# Binding along a strand edge of OsmC

The exposed edge of a β-sheet poses a chemical problem: a binder must displace water from polar backbone groups, replace their hydrogen bonds, and fit the mixed greasy and charged surfaces on either side. Here that edge belonged to the osmotically inducible protein OsmC from Syntrophomonadaceae. All structures and binding effects described here were computed, not measured.

Target sequence: MKGVRTIDANLKTVQLTVDWEHIGVKSIARAGEQTVVEMGKGANSQSEDKGASPMETFLSSLGGCIIVFLAGLAEKRRLTINNIRIYIEGDYDPRGMSSSSSGIRPGFQQIRYQVVVDSPDNPEVIRKVIAYAVKACPIKDTIMQGTAVIETQLSQEPQMATIS

Starting 78-residue minibinder: SREERRRIFNELFETAVAAFRLNNAAAREPDPAKKAALRARAEVFEERVKELAKKLPTIVYFLLGSTDDGEPVVQVVN

Predicted structure:
Amino acid sequence: MKGVRTIDANLKTVQLTVDWEHIGVKSIARAGEQTVVEMGKGANSQSEDKGASPMETFLSSLGGCIIVFLAGLAEKRRLTINNIRIYIEGDYDPRGMSSSSSGIRPGFQQIRYQVVVDSPDNPEVIRKVIAYAVKACPIKDTIMQGTAVIETQLSQEPQMATIS
Amino acid sequence: SREERRRIFNELFETAVAAFRLNNAAAREPDPAKKAALRARAEVFEERVKELAKKLPTIVYFLLGSTDDGEPVVQVVN
Repeated sequence: MKGVRTIDANLKTVQLTVDWEHIGVKSIARAGEQTVVEMGKGANSQSEDKGASPMETFLSSLGGCIIVFLAGLAEKRRLTINNIRIYIEGDYDPRGMSSSSSGIRPGFQQIRYQVVVDSPDNPEVIRKVIAYAVKACPIKDTIMQGTAVIETQLSQEPQMATIS
Repeated sequence: SREERRRIFNELFETAVAAFRLNNAAAREPDPAKKAALRARAEVFEERVKELAKKLPTIVYFLLGSTDDGEPVVQVVN
């Protein structure tokens, strides 16, 4: 008989509060002590609620995640990285956001990215570091695995209530 | 110099992005003639990337994508 759920000392929780700013669609995300991510209608919007859209912010988190792991591992292994730059794009069908469109999902259907690294170090080592960073990236893994999003967790019986 | 290497890297990156966009457009293009034209244009930028990479004293790396099971594919350009 397997145990149900216990307090798992290895799990860590990332927490955010996102507030609507009452200026068009503007919102501000806060984590911890006033970490602020501001979001708006889009980087190219000309309205007062301009600013990175949630979709742009989502893609930027993928790029930032790869850089954190790549630069971090390079530092730990005392490798020299002269530059890291990432280009990212993604496709979505805006009809999926309409209540009248059935069968078209609203999310990104494909995300494409290109990582460019300039380093004087051993090419076999640098190649492995790049591959590791991409493979270990939590944001990429979250996207690839289709991590569950749960609107409410009110079940009284974690062992008895497997909702799927 | 450090500033010159940065300028070369910036141009290399922009050139690589241009090739990347063209190849992605080609992958989605159903008309074989238009698809071939897009890839031919991408090849011009890819050759320029190789030329720019030769001017750097360092190795330039690209991540070209992943396999179907999520394994990263890394290409070295130098």

The binder's first helix lay across the target's sheet, while its first strand paired with target Val115, Val117 and Ser119, beside a target helix. The starting design served as the first lead.

## Step 1: Val17Phe

Val17Phe gave a much lower predicted affinity. Val17, in the binder's first helix, had rested against target Tyr87. The variant had no reliable modelled pose, so crowding by the larger ring was only a possible explanation.

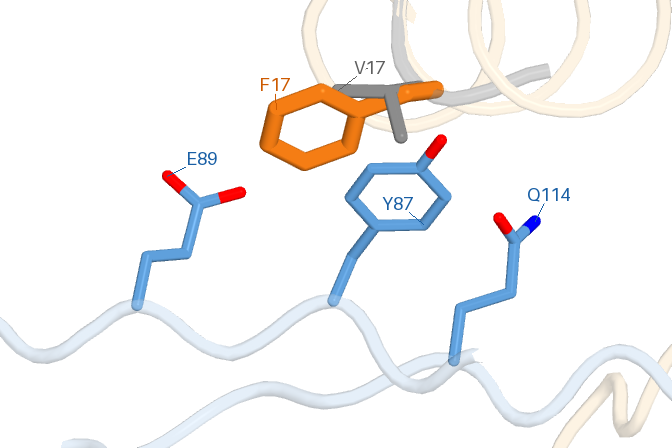
Val17Phe near target Tyr87, Glu89 and Gln114, with the old side chain gray, the new one orange and target residues blue. Each close-up shows one of several predicted models, with close polar atoms joined by dashes; a bond that most other predictions lack is treated as absent in the text.

## Step 2: Phe13Gln + Leu63Trp

With Phe13Gln + Leu63Trp, predicted affinity was lower. On the binder's helix, Phe13 had covered target Arg85, Ile86, Tyr87 and Val116, whereas glutamine reached only Arg85. On its strand, Trp63 kept the backbone bond to target Val115 but shifted its packing from that residue toward Ile130 and Ala131. Lost aromatic cover or added bulk could each have been responsible.

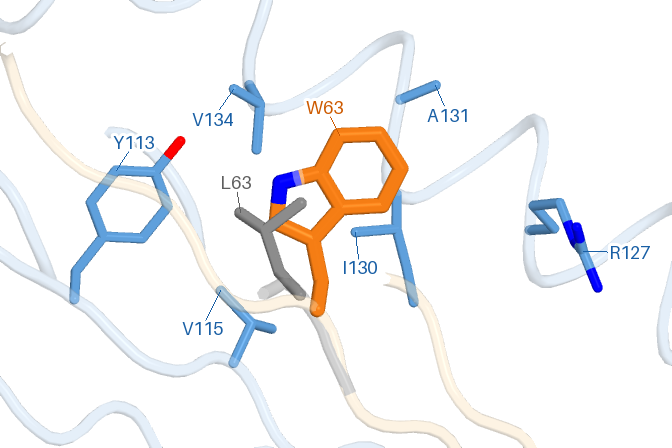
Leu63Trp beside target Tyr113, Val115, Ile130, Ala131 and Val134.

## Step 3: Phe13Tyr

Phe13Tyr left predicted affinity essentially unchanged. Tyrosine still lay against target Arg85 and Tyr87, though no longer against Ile86 or Val116. Either ring apparently served, and the current lead kept phenylalanine.

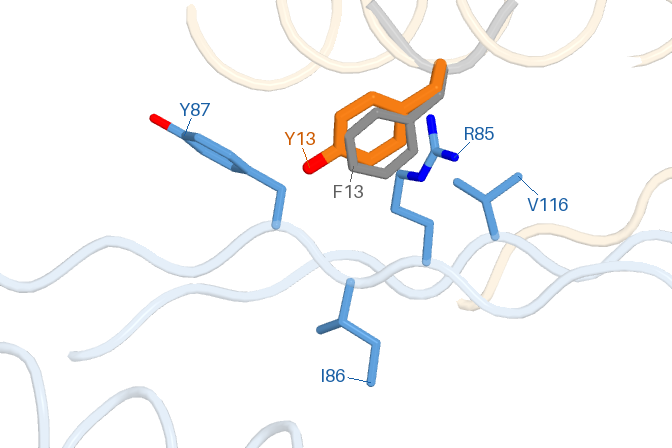
Phe13Tyr with target Arg85, Ile86, Tyr87 and Val116.

## Step 4: Leu12Arg

Predicted affinity was far lower with Leu12Arg. The helical leucine had only grazed target Val116, and arginine found no lasting partner. Elsewhere, binder Arg5 gained a salt bridge to target Asp118, and binder Thr58 lost its packing against Ser119. These small changes hardly explained the drop; perhaps leucine supported the binder's own fold.

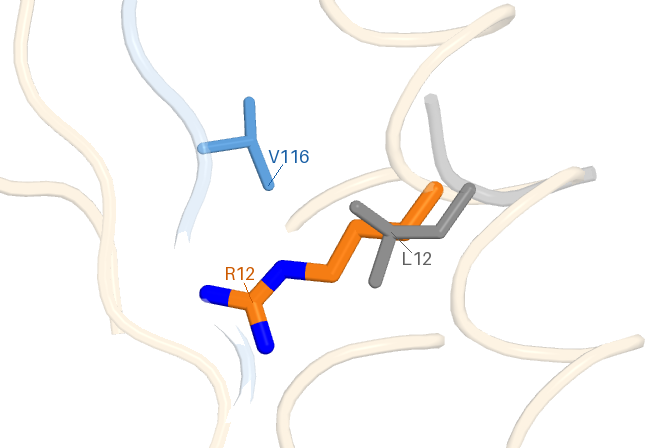
Leu12Arg near target Val116.

## Step 5: Arg6Gln + Ile59Arg

Arg6Gln + Ile59Arg raised predicted affinity, and this variant became the current lead. Arg6, in the binder's first helix, had lacked a stable partner, whereas glutamine hydrogen-bonded to target Asn83. At the start of the binder's strand, Arg59 preserved isoleucine's backbone bond to target Ser119 and its packing against Pro123. Binder Val76 also gained contact with target Arg127. This step alone could not divide the credit.

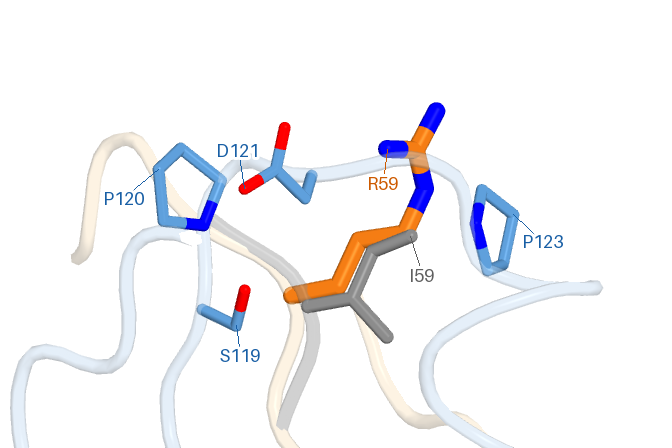
Ile59Arg beside target Ser119, Pro120, Asp121 and Pro123.

## Step 6: Leu63Thr

Leu63Thr made little difference to predicted affinity. Threonine gave up leucine's packing against target Tyr113, Val115 and Val134 but retained the backbone bond to Val115. Further along the strand, binder Gly65 gained a backbone bond to target Tyr113. Threonine suits β-strands, and longer pairing may have offset the lost packing. Leucine stayed in the current lead.

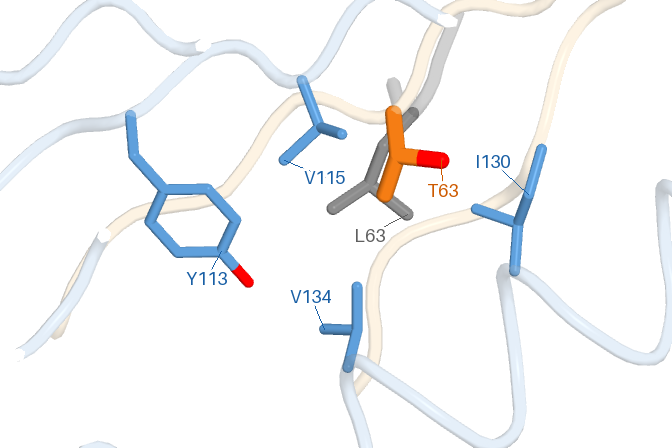
Leu63Thr facing target Tyr113, Val115, Ile130 and Val134.

## Step 7: Arg28Ile

After Arg28Ile, predicted affinity was about the same. In the current lead, this helical arginine formed a salt bridge with target Asp91 but also sat near the positive charge of target Arg112. Isoleucine engaged neither, so attraction and repulsion may have roughly cancelled. The substitution was not kept.

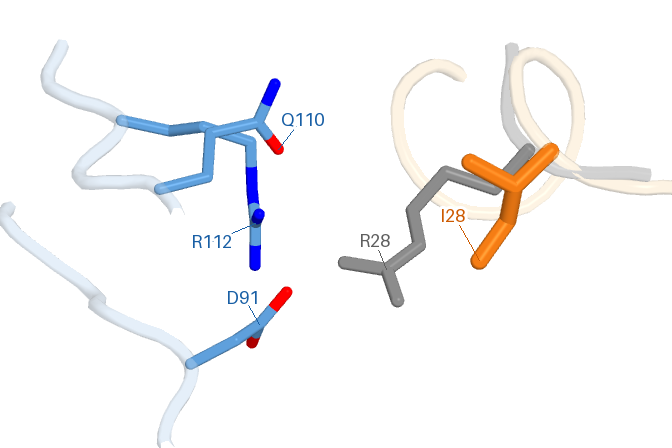
Arg28Ile near target Asp91, Gln110 and Arg112.

## Step 8: Tyr61Ile

Tyr61Ile lowered predicted affinity sharply. From the binder's strand, tyrosine had spanned target Val117 and the helix residues Pro123, Ile126, Arg127 and Ile130. Isoleucine kept the backbone bond to Val117 but packed only against Ile126 and Ile130. Hydrophobicity alone seemed unable to replace the ring's reach.

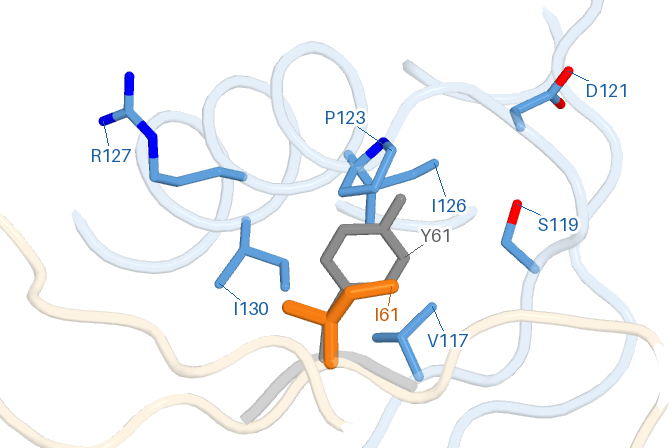
Tyr61Ile among target Val117, Pro123, Ile126, Arg127 and Ile130.

## Step 9: Thr67Ile

Predicted affinity was higher with Thr67Ile, which joined the current lead. In the loop after the binder's strand, threonine had made no persistent contact. Isoleucine packed against target Ile111, Ile143 and Met144 and formed a backbone bond to Ile111, while binder Gly65 paired with target Tyr113. Covering this nonpolar patch probably anchored the longer pairing, outweighing a lost salt bridge between binder Glu71 and target Lys135.

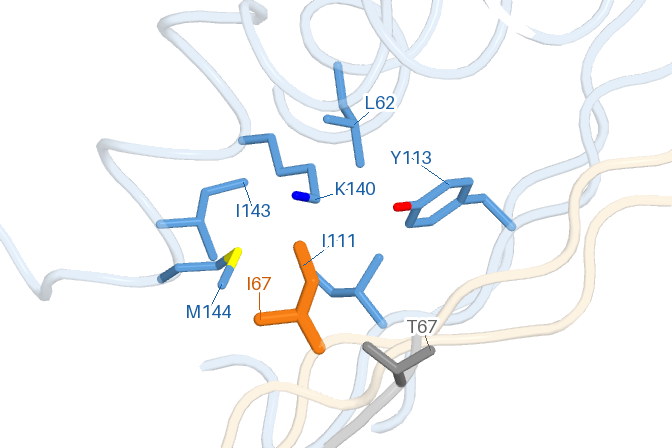
Thr67Ile near target Ile111, Tyr113, Ile143 and Met144, with the old binder laid onto the new pose.

## Step 10: Thr58Val

Thr58Val resulted in a far lower predicted affinity. Just before the binder's strand, threonine had hydrogen-bonded to target Asp118 and touched Ser119 and Pro120. Valine, nearly identical in shape, packed against all three but lacked the hydroxyl. Placing a methyl group against a carboxylate in place of a hydrogen-bond donor was the likely cost.

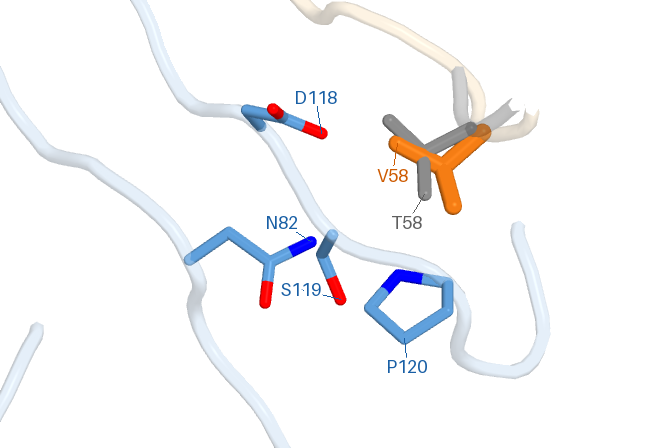
Thr58Val beside target Asp118, Ser119 and Pro120.

## Step 11: Gly70Pro

Gly70Pro brought a higher predicted affinity and was carried forward. The loop glycine had had no regular contact with the target. Proline settled against target Met144, which binder Ile67 released while gaining contact with target Gln110. Proline also restricts the backbone, so a stiffer loop may have contributed.

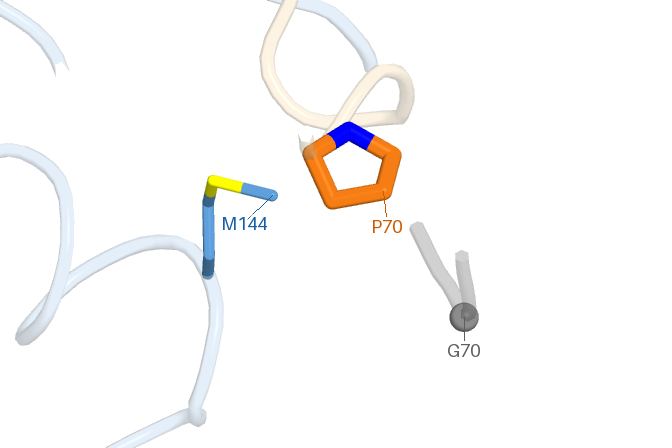
Gly70Pro next to target Met144, with the old binder laid onto the new pose.

## Step 12: Tyr61His

With Tyr61His, predicted affinity fell. Histidine retained the backbone bond to target Val117 and touched Pro123, Ile126 and Ile130, but lost tyrosine's packing against Val117 and Arg127. Binder Asp68 also lost a hydrogen bond to target Gln110. The smaller, more polar ring seemed only a partial replacement.

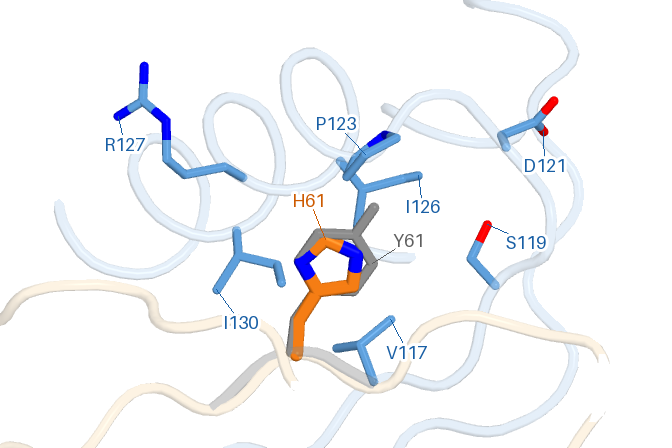
Tyr61His among target Val117, Pro123, Ile126, Arg127 and Ile130.

## Step 13: Leu12Ala

Leu12Ala led to a lower predicted affinity. Only the faint contact with target Val116 disappeared, which explained little. Since both a small and a long, charged replacement fared worse, leucine's nonpolar bulk may have helped hold the binder's helix in place.

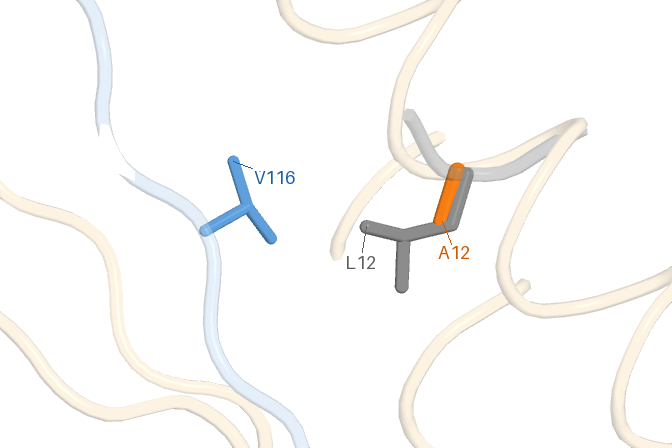
Leu12Ala near target Val116.

## Step 14: Arg59Ile

Predicted affinity was lower after Arg59Ile, which restored the starting residue. Both residues bonded through the backbone to target Ser119 and touched Pro123, so their contacts did not explain the difference. Arginine may have suited the nearby acidic target Asp121, though no salt bridge appeared. This reversal supported a contribution from Arg59, while that of binder Gln6 remained untested on its own.

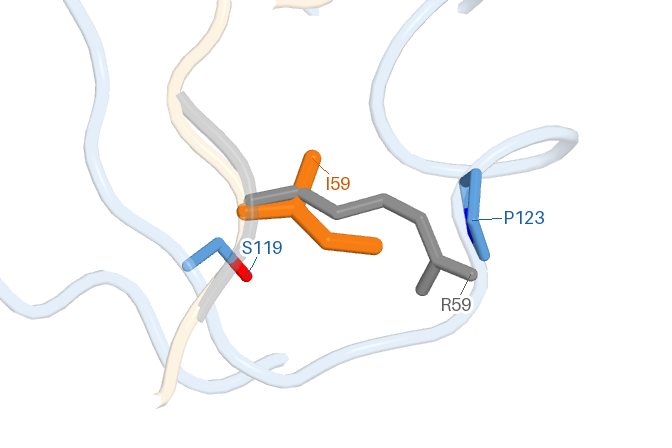
Arg59Ile beside target Ser119 and Pro123.

## Step 15: Tyr61Ser

Tyr61Ser left predicted affinity much lower. Serine kept the backbone bond to target Val117 but none of tyrosine's packing. As with isoleucine and histidine, binder Val76 also lost contact with target Arg127. All three results suggested that this site needed a large ring lying against the target helix.

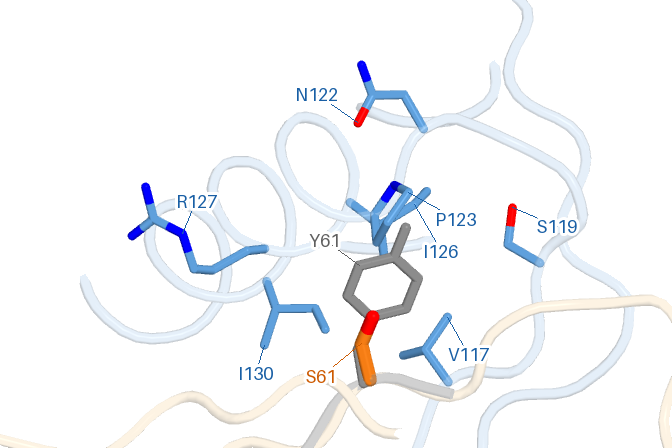
Tyr61Ser facing target Val117, Pro123, Ile126, Arg127 and Ile130.

## The final design

The best design emerged from step 11 and carried Arg6Gln + Ile59Arg + Thr67Ile + Gly70Pro. Its predicted affinity was far higher than that of the starting design, and its interface was modelled with confidence.

Final sequence: SREERQRIFNELFETAVAAFRLNNAAAREPDPAKKAALRARAEVFEERVKELAKKLPTRVYFLLGSIDDPEPVVQVVN

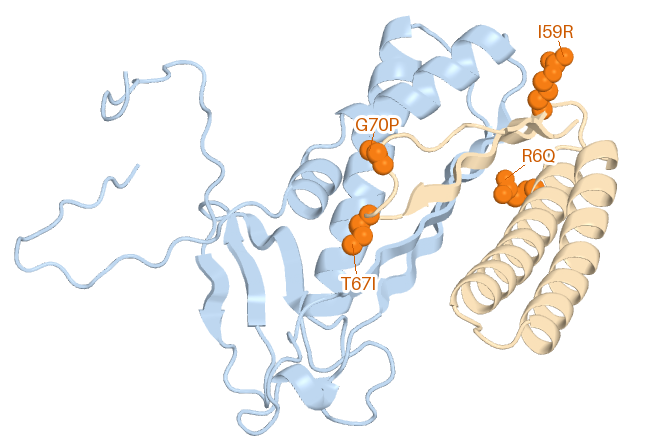
The whole final complex, with the target pale blue, the binder pale orange and side chains that differ from the start as orange spheres.

## What this target wants from a binder

The predictions favored a binder strand paired along the target's edge from Ser119 to Ile111. Along and around it, they favored a hydrogen-bond donor at binder position 58 for target Asp118, arginine over isoleucine at 59, and tyrosine at 61 against the target helix. Position 63 accepted leucine or threonine. Beyond the strand, nonpolar Ile67 and Pro70 suited the patch formed by target Ile111, Ile143 and Met144.

On the binder's helix, the favored pattern was leucine at 12, phenylalanine or tyrosine at 13, and compact valine at 17, with no need for a charge at 28. Binder Phe9 and Phe20 also lay across the sheet but were never varied. The predictions argued against removing the hydroxyl at 58, shrinking the side chain at 61, placing a bulky ring at 17, or treating Leu12 as expendable because it made so little contact with the target.